# Nanobody design against an unannotated Actinomycetes protein

The target was an unannotated protein from an Actinomycetes bacterium, or possibly one domain of it.

Target sequence: MEACGLINNSDARVLKEAWVLSSSIRSNAMLYLNKRTDVLPLDRQQLEGIARLSGYPRGGASSLEQDYLAATRRGRAVFEKLFFD

Starting nanobody, numbered sequentially along the chain: EVQLVESGGGLVQAGGSLRLSCAASGFTSAVLFMTWYRQAPGKEREWVAAIIGIFFTRYADSVKGRFTISRDNSKNTVYLQMNSLKPEDTAVYYCNVIQLLEGESYSEYWGQGTQVTVSS

Predicted structure:
């Protein structure tokens, strides 16, 4: 079964930004850890390595983590509003 | 042409395991949100597990701890590992895909479903 619908500009931007950031960070995490992973590691040295691969400056692990959590929280909220209710 | 191919269903004894697959092809956007739903006879379709983009997973309370959703981005394939199966898990399991499109729109696709039967 197939259907089409509309998403307002703000919601579409939130979903797309969450996807792009998450995809980039996950790809860099898999590259850094040399293994498949679906989660961001809690280890600070691993996070720092991933942050450097992702273009963050030295000491950017906290910024990467905050950006990742904020984008995923916003993306989840929008997705659940639009498609789970 | 868009296609969703579910596989991996079947008959299994209670306590057993099955792994469902949903292979998605023909999509023009890389931004896909994939969800497993199920529908038991005489009941409404309910979501079971979602992998929303690649940024988080979510599970219905009834399957939490027993089911695991995962995604292989290189193939646009989503898996549902179902462990410790119970007779109440018996249902047709459907793959759902939301494709985010340019121009502030989306498309939604459903697979044909795969039967999972858990016997006691």
């Amino acid at each position: 079964m197939e259907a089409c619908g509309l998403i307002n500009n703000s919601d579409a931007r939130v979903l797309k930004e969450a996807w792009v950031l998450s995809s980039s960070i996950r790809s860099n995490a898999m590259l850094y850890l040399n293994k498949r992973t679906d989660v961001l590691p809690l280890d600070r040295q691993q996070l720092e390595g991933i942050a450097r691969l992702s273009g963050y400056p030295r000491g950017g692990a906290s910024s990467l983590e905050q950006d990742y959590l904020a984008a995923t929280r916003r993306g989840r909220a929008v997705f659940e509003k639009l498609f789970f209710d | 042409e868009v296609q969703l191919v579910e596989s991996g269903g079947g008959l299994v004894q209670a306590g057993g395991s099955l792994r469902l697959s949903c292979a998605a092809s023909g999509f023009t956007s890389a931004v896909l949100f994939m969800t497993w739903y199920r529908q038991a006879p005489g009941k409404e379709r309910e979501w079971v597990a979602a992998i929303i983009g690649i940024f988080f997973t979510r599970y219905a309370d009834s399957v939490k701890g027993r089911f695991t959703i995962s995604r292989d981005n290189s193939k646009n394939t989503v898996y549902l590992q179902m462990n410790s199966l119970k007779p109440e898990d018996t249902a047709v399991y459907y793959c759902n895909v939301i494709q985010l499109l340019e121009g502030e729109s989306y498309s939604e696709y459903w697979g044909q479903g795969t039967q999972v039967t858990v016997s006691s």

All structures and binding outcomes here were predicted by computation, and none was measured.

## Candidate 1

With Ile98→Ala + Glu108→Leu in the nanobody's CDR3, predicted affinity fell. In the parent sequence, Ile98 lay against target Phe79 and Phe83, while Glu108 made a backbone-to-backbone hydrogen bond with target Ala3. The candidate could not be placed reliably on the target. Alanine may have left a gap beside the aromatic rings, though neither edit was tested alone.

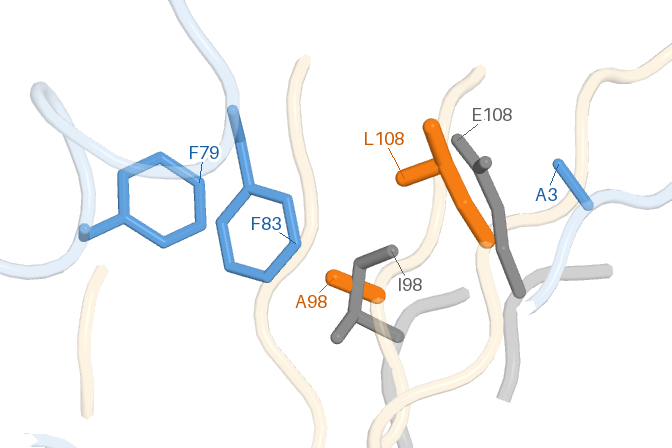
Ile98→Ala + Glu108→Leu near target Ala3, Phe79 and Phe83, with old side chains gray, new ones orange and target residues blue. Throughout, dashed lines are the polar contacts of just the one model drawn; the discussion ignores those that don't recur across predictions.

## Candidate 2

Phe33→Met + Ala50→Met lowered predicted affinity. Phe33 in CDR1 had touched target Leu15, Trp19 and Phe79, and Ala50 in CDR2 had met target Phe84. No dependable complex emerged. Methionine is hydrophobic too, so the problem was plausibly shape: a flexible chain replaced a flat ring at one site and a small methyl group at the other.

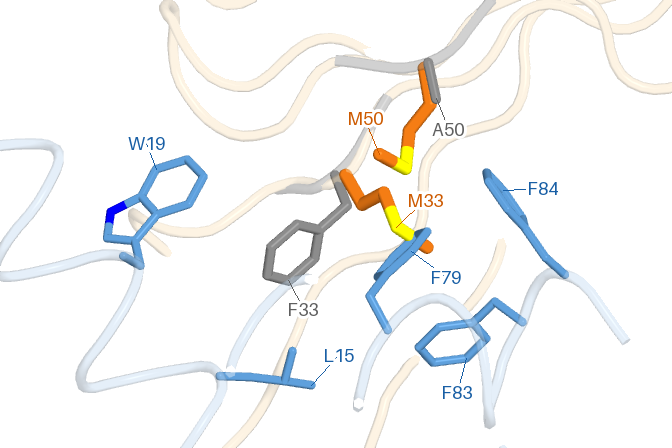
Phe33→Met + Ala50→Met, overlaid on the parent's pose, with target Leu15, Trp19, Phe79 and Phe84.

## Candidate 3

The edits Phe56→Asn + Leu100→Phe brought a fall in predicted affinity. Phe56 in CDR2 had rested on target Arg76, and Leu100 in CDR3 on target Leu15 and Lys16. The new binding geometry was uncertain. Polar asparagine may have given up useful nonpolar contact, but its effect could not be separated from that of the larger residue at 100.

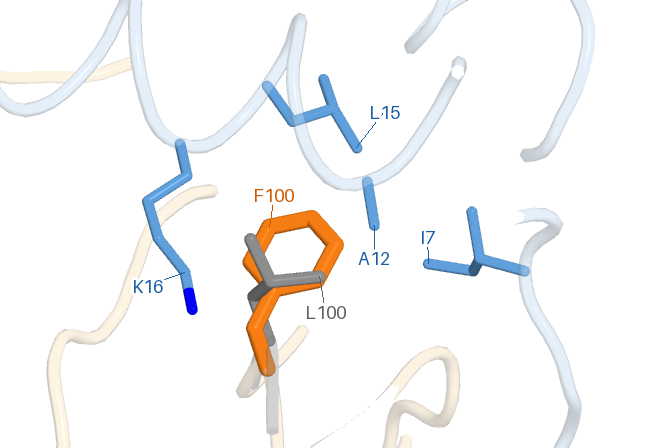
Leu100→Phe, overlaid on the parent's pose, beside target Ile7, Ala12, Leu15 and Lys16.

## Candidate 4

After Gly53→Arg + Phe55→Pro + Phe56→Asn, all in CDR2, predicted affinity fell. Gly53 had only grazed target Trp19, whereas Phe55 had contacted target Ala18, Trp19, Thr72 and Gly75, and Phe56 target Arg76. The model gave no trustworthy arrangement. Losing a glycine and gaining a proline could have restricted the loop's shape just as its aromatic surface was removed.

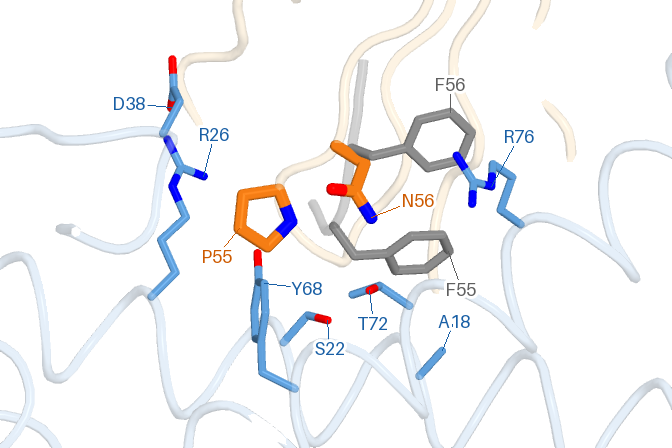
Phe55→Pro + Phe56→Asn, superimposed on the parent's pose, among target Ala18, Ser22, Tyr68, Thr72 and Arg76.

## Candidate 5

Ile54→Lys + Phe56→Leu + Tyr109→Phe reduced predicted affinity, leaving the starting nanobody as the parent sequence. Ile54 had lain along target Ser22, Ser23 and Arg26, Phe56 had met target Arg76, and Tyr109 had hydrogen-bonded to target Glu2. Without a reliable complex, the causes remained speculative: lysine may have been repelled by target Arg26, and phenylalanine lacks tyrosine's hydrogen-bonding hydroxyl.

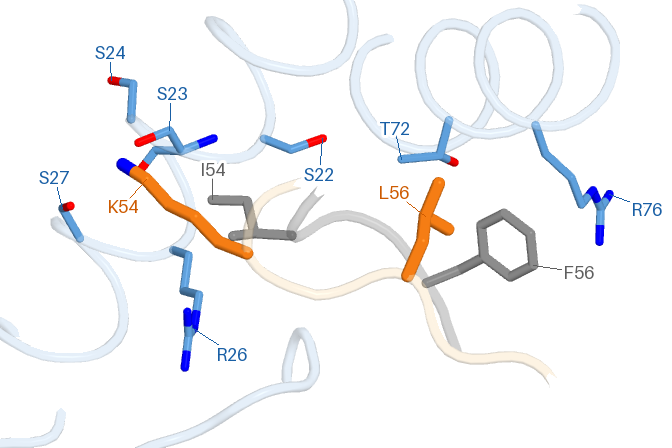
Ile54→Lys + Phe56→Leu, superimposed on the parent's pose, near target Ser22, Ser23, Arg26 and Arg76.

## Candidate 6

With the single CDR2 edit Arg58→Phe, predicted affinity rose sharply, and this candidate became the parent sequence. Arg58 had formed a salt bridge with target Glu80. Phe58 gave that up and settled against target Gly75, Arg76 and Phe79. Glycine leaves room on a helix surface, and a ring covering that spot beside another aromatic was probably worth more than the charge pair.

Elsewhere, nanobody Tyr37 gained a hydrogen bond to the backbone of target Phe83, Trp47 reached target Arg76, and Ala50 reached target Phe79. Ile54 lost touch with target Ser23.

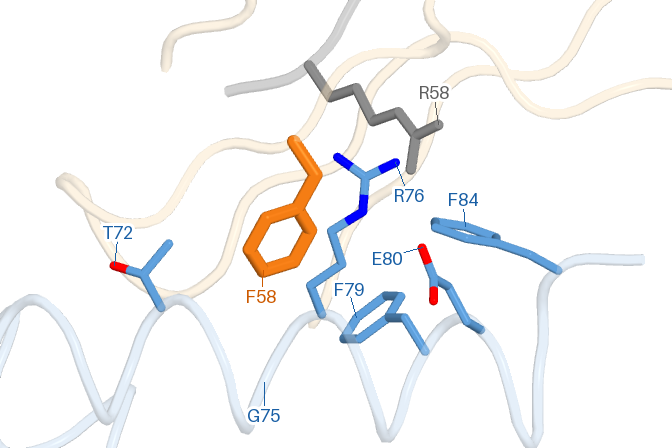
Arg58→Phe with target Gly75, Arg76, Phe79 and Glu80.

## Candidate 7

Phe58→Tyr + Tyr59→Glu + Leu100→Ile produced a large fall in predicted affinity. Phe58 had occupied the patch at target Gly75, Arg76 and Phe79, Tyr59 had brushed target Arg76, and Leu100 had contacted target Ile7, Ala12, Leu15 and Lys16. The new contacts could not be established. Burying a hydroxyl at 58 or adding a charge at 59 may have disturbed the newly gained fit.

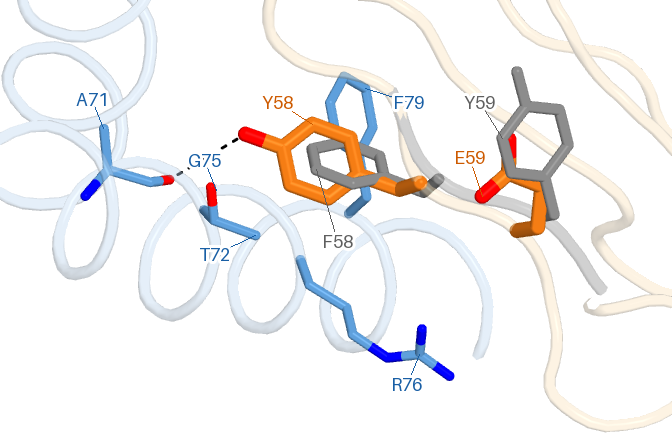
Phe58→Tyr + Tyr59→Glu beside target Thr72, Gly75, Arg76 and Phe79.

## Candidate 8

When CDR3 received Ile98→Thr + Leu100→Tyr + Glu104→Gly, predicted affinity fell steeply. Ile98 had touched target Phe83, and Leu100 the largely nonpolar patch around target Leu15. Glu104 had hydrogen-bonded to the backbone of target Ile7 and Asn9. No credible placement was found. Added polarity at hydrophobic contacts and a looser backbone at 104 were both possible causes.

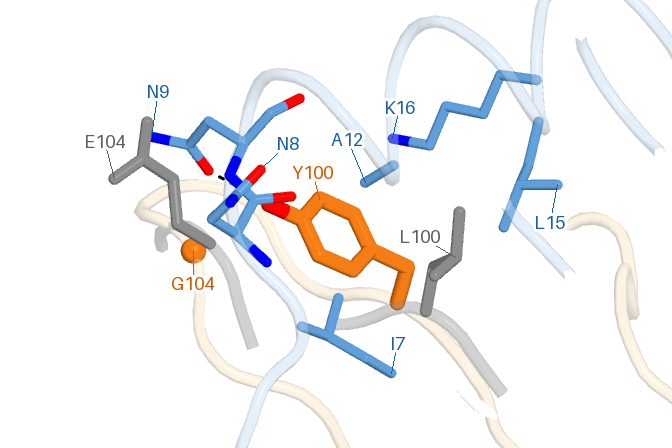
Leu100→Tyr + Glu104→Gly near target Ile7, Asn9, Leu15 and Lys16.

## Candidate 9

Phe56→Ile + Ser105→Thr raised predicted affinity, and both edits were carried forward. In the current parent's model, Phe56 no longer faced target Arg76 but lay among target Ala18, Leu21, Ser22, Tyr68 and Ala71. Ile56 contacted target Ala18, Ser22, Tyr68 and Thr72. Both it and nanobody Ile52 gained backbone hydrogen bonds to target Ser22, although Phe55 stopped packing against that serine.

Residue 105 only skimmed target Gly5 to Ile7 before and after. The likelier explanation was therefore that a smaller side chain at 56 let CDR2 seat more closely, though no candidate isolated it.

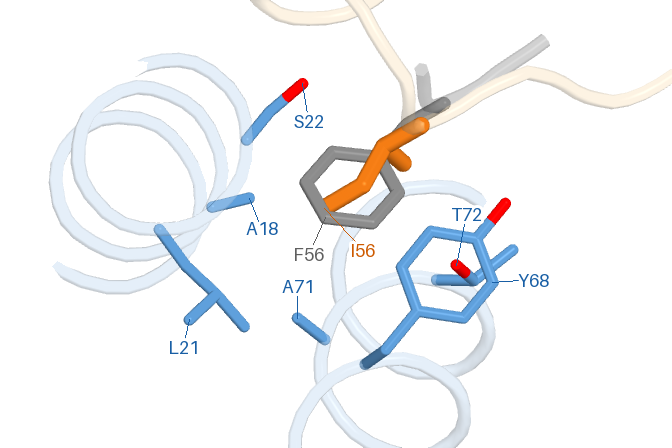
Phe56→Ile among target Ala18, Ser22, Tyr68 and Thr72.

## Candidate 10

Under Val31→Ile + Ile52→Leu + Ile98→Thr, predicted affinity fell. Ile31 kept little of valine's contact with target Trp19. Ile52 had spanned target Ala18, Trp19, Gly75 and Phe79, but Leu52 met only target Leu15 and Ala18 and lost the backbone bond to target Ser22. Thr98 still touched target Phe83.

Nanobody Phe33 traded target Trp19 for Phe83, and Tyr37 lost its hydrogen bond. Despite some new contacts, these modest substitutions seemed to have loosened the hold around target Trp19.

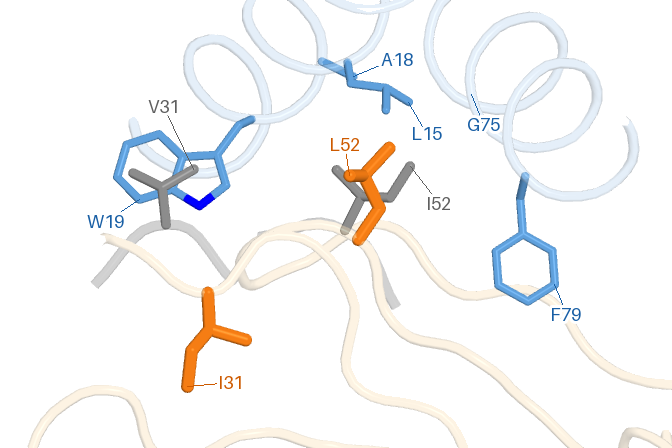
Val31→Ile + Ile52→Leu with target Leu15, Ala18, Trp19 and Phe79.

## Candidate 11

Val31→Tyr + Glu104→Asn left predicted affinity essentially unchanged, so the parent sequence stayed. Tyr31 retained target Trp19 and added target Lys16. Asn104 preserved the backbone pairing with target Ile7 and a hydrogen bond to target Asn9. Nanobody Ala30 and Phe55 picked up contacts while Ala50 and Leu100 shed some, and these shifts may have cancelled. A negative charge at 104 appeared dispensable.

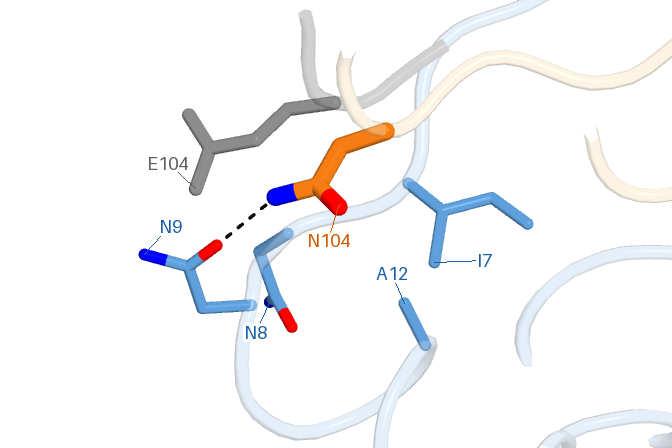
Glu104→Asn beside target Ile7, Asn8, Asn9 and Ala12.

## Candidate 12

This candidate carried Phe33→Trp + Ile52→Val + Tyr106→His, and its predicted affinity fell heavily. Phe33 and Ile52 had both bridged target Trp19 and Phe79. Tyr106 had paired with the backbone of target Gly5 and lain against target Leu6, Ile7 and Phe83. The resulting complex was too uncertain to interpret. Crowding at 33, lost bulk at 52 or greater polarity at 106 could each have contributed.

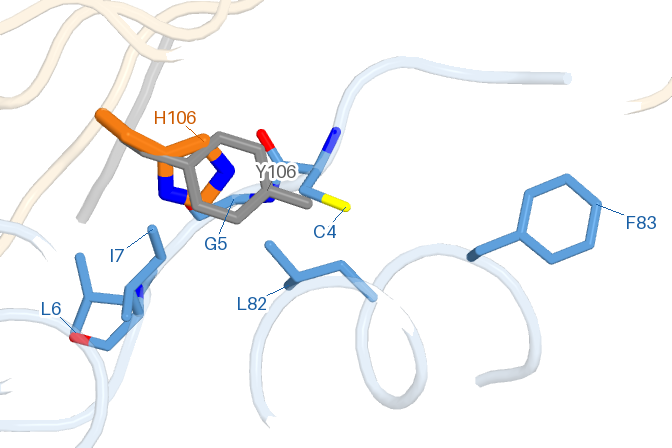
Tyr106→His near target Gly5, Leu6, Ile7 and Phe83.

## Candidate 13

Ile54→Asp + Phe55→Leu + Leu100→Phe gave a rise in predicted affinity and a new parent sequence. Asp54 kept the backbone bond to target Ser22 and the contact with target Arg26, and added target Ser23. Its negative charge plausibly suited the arginine. Leu55 retained backbone bonds to target Ser22 and Tyr68 and still lay against target Ile25, Arg26, Asp38 and Val39, losing only Thr37.

Phe100 touched the same residues as leucine had, which suggested that Asn56 was the greater liability in candidate 3. Nanobody Leu32 also gained a backbone bond to target Trp19 and Ile56 reached target Ala71, while Ala50 left target Phe79. No single edit could be credited.

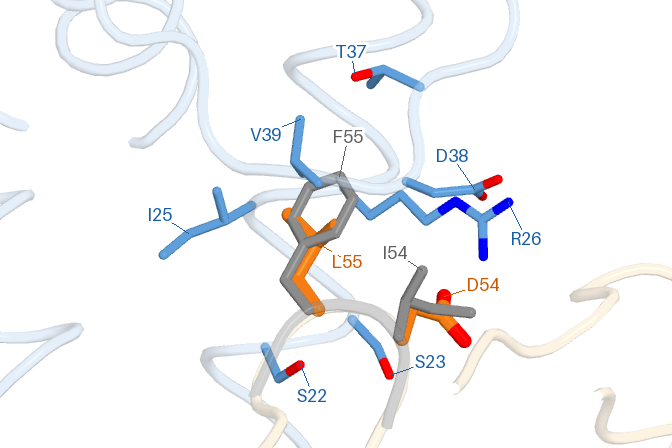
Ile54→Asp + Phe55→Leu with target Ser22, Ser23, Ile25, Arg26 and Val39.

## Candidate 14

Following Tyr106→Ser + Ser107→Ile, predicted affinity fell sharply. Ser106 made only glancing contact with target Cys4, Gly5 and Ile7, losing tyrosine's backbone pairing with target Gly5 and its reach to target Phe83. Ile107 gained contact with target Ala3, but nanobody Tyr37 lost its hydrogen bond. The ring at 106 had probably helped hold CDR3 along the target's N-terminal strand.

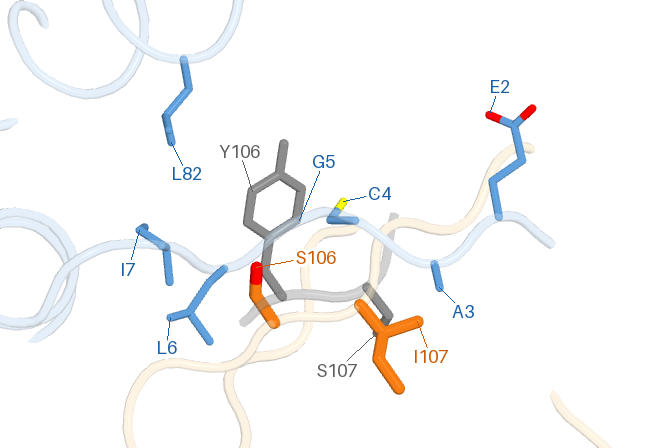
Tyr106→Ser + Ser107→Ile along target Ala3, Cys4, Gly5, Leu6 and Ile7.

## Candidate 15

Ile56→Tyr + Ser107→Lys sent predicted affinity far below that of the parent sequence. Ile56 had fitted among target Ala18, Ser22, Tyr68, Ala71 and Thr72, whereas Ser107 had scarcely met target Ala3 and Cys4. The candidate had no well-defined binding position. Tyrosine may have been too bulky and polar for the space between the helices, although the lysine could not be ruled out.

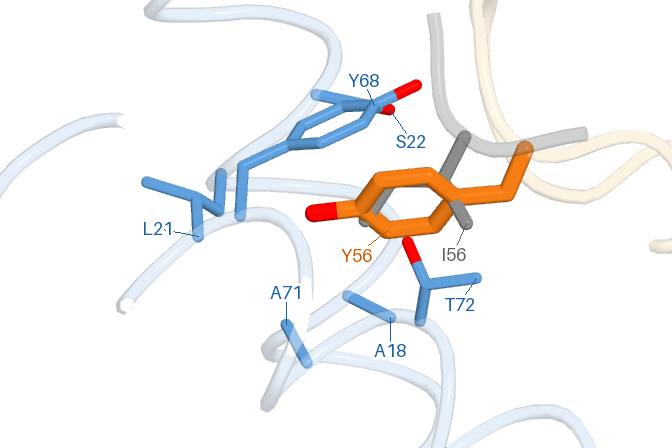
Ile56→Tyr among target Ala18, Ser22, Tyr68, Ala71 and Thr72.

## Candidate 16

With Gly53→Gln + Tyr59→Glu came a large fall in predicted affinity. Gly53 had lightly touched target Trp19, Ser22 and Ser23, and the Tyr59 backbone had hydrogen-bonded to target Arg76. No reliable structure was available to explain the loss. The loop may have needed glycine's small size or flexibility, but Glu59, shared with candidate 7, was also suspect.

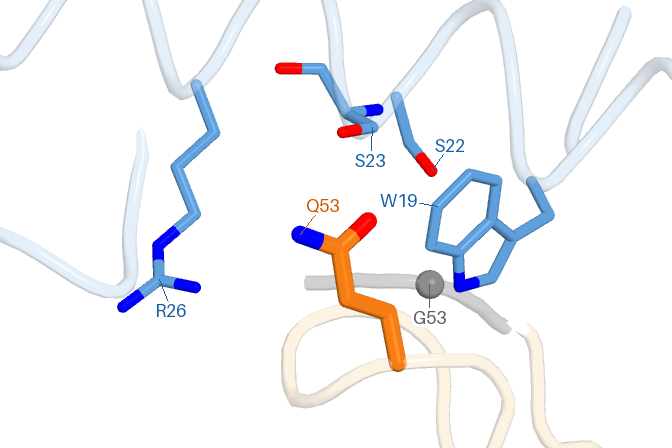
Gly53→Gln near target Trp19, Ser22, Ser23 and Arg26.

## Candidate 17

After Phe100→Ile + Glu104→Leu, predicted affinity rose, and both edits were kept. Ile100 held on to target Ala12, Leu15 and Lys16 but not Ile7. Leu104 preserved the backbone pairing with target Ile7 and still touched target Asn9, without hydrogen-bonding to it.

Elsewhere, nanobody Ala50 regained target Phe79, Tyr59 lost its bond to target Arg76, and Lys64 no longer sat near that like-charged arginine. Reduced repulsion may have helped, but the edited residues' own contacts did not explain the rise. Ile100 had also appeared in candidate 7, which pointed to the other edits as the problem there.

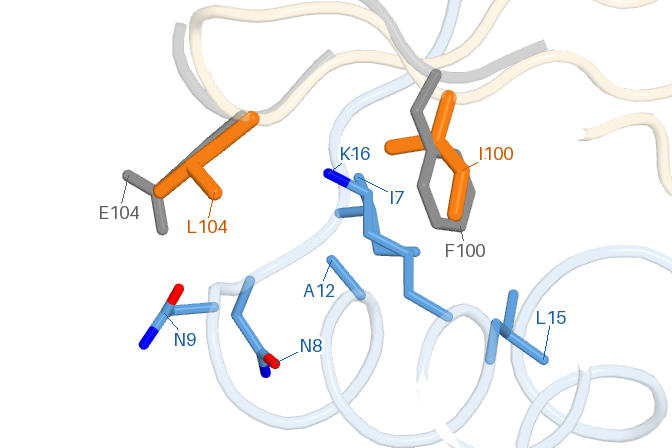
Phe100→Ile + Glu104→Leu beside target Ile7, Asn9, Ala12, Leu15 and Lys16.

## The resulting design and what the target favors

Candidate 17 was the best overall, with a confidently modelled interface and predicted affinity far above the start. It carried Ile54→Asp + Phe55→Leu + Phe56→Ile + Arg58→Phe + Leu100→Ile + Glu104→Leu + Ser105→Thr.

Final sequence: EVQLVESGGGLVQAGGSLRLSCAASGFTSAVLFMTWYRQAPGKEREWVAAIIGDLITFYADSVKGRFTISRDNSKNTVYLQMNSLKPEDTAVYYCNVIQILEGLTYSEYWGQGTQVTVSS

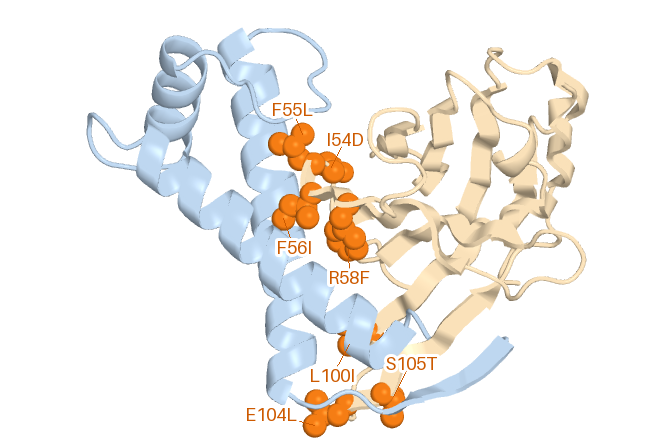
The final complex, with the target pale blue, the nanobody pale orange and side chains that differ from the start as orange spheres.

The predictions favored hydrophobic coverage of target Trp19, Phe79, Phe83 and Phe84, supplied chiefly by nanobody Phe33, Trp47, Ile52, Phe58 and Ile98. Phenylalanine at 58 was the only gain traced to a single edit. In CDR2, they favored aspartate at 54, which formed a salt bridge with target Arg26 in the final model, and aliphatic residues at 55 and 56 with their backbones bonded to target Ser22.

In CDR3, the favored designs paired the backbones of residues 104, 106 and 108 with target Ile7, Gly5 and Ala3 and kept tyrosine at 106. Position 100 accepted leucine, phenylalanine or isoleucine, and 104 needed no charge. The changes to avoid, all inferred from combined edits, were replacing Gly53 or Tyr106, reshaping Phe33 or Ile52, shrinking Ile98, adding polar groups at 56 or 58, and placing glutamate at 59.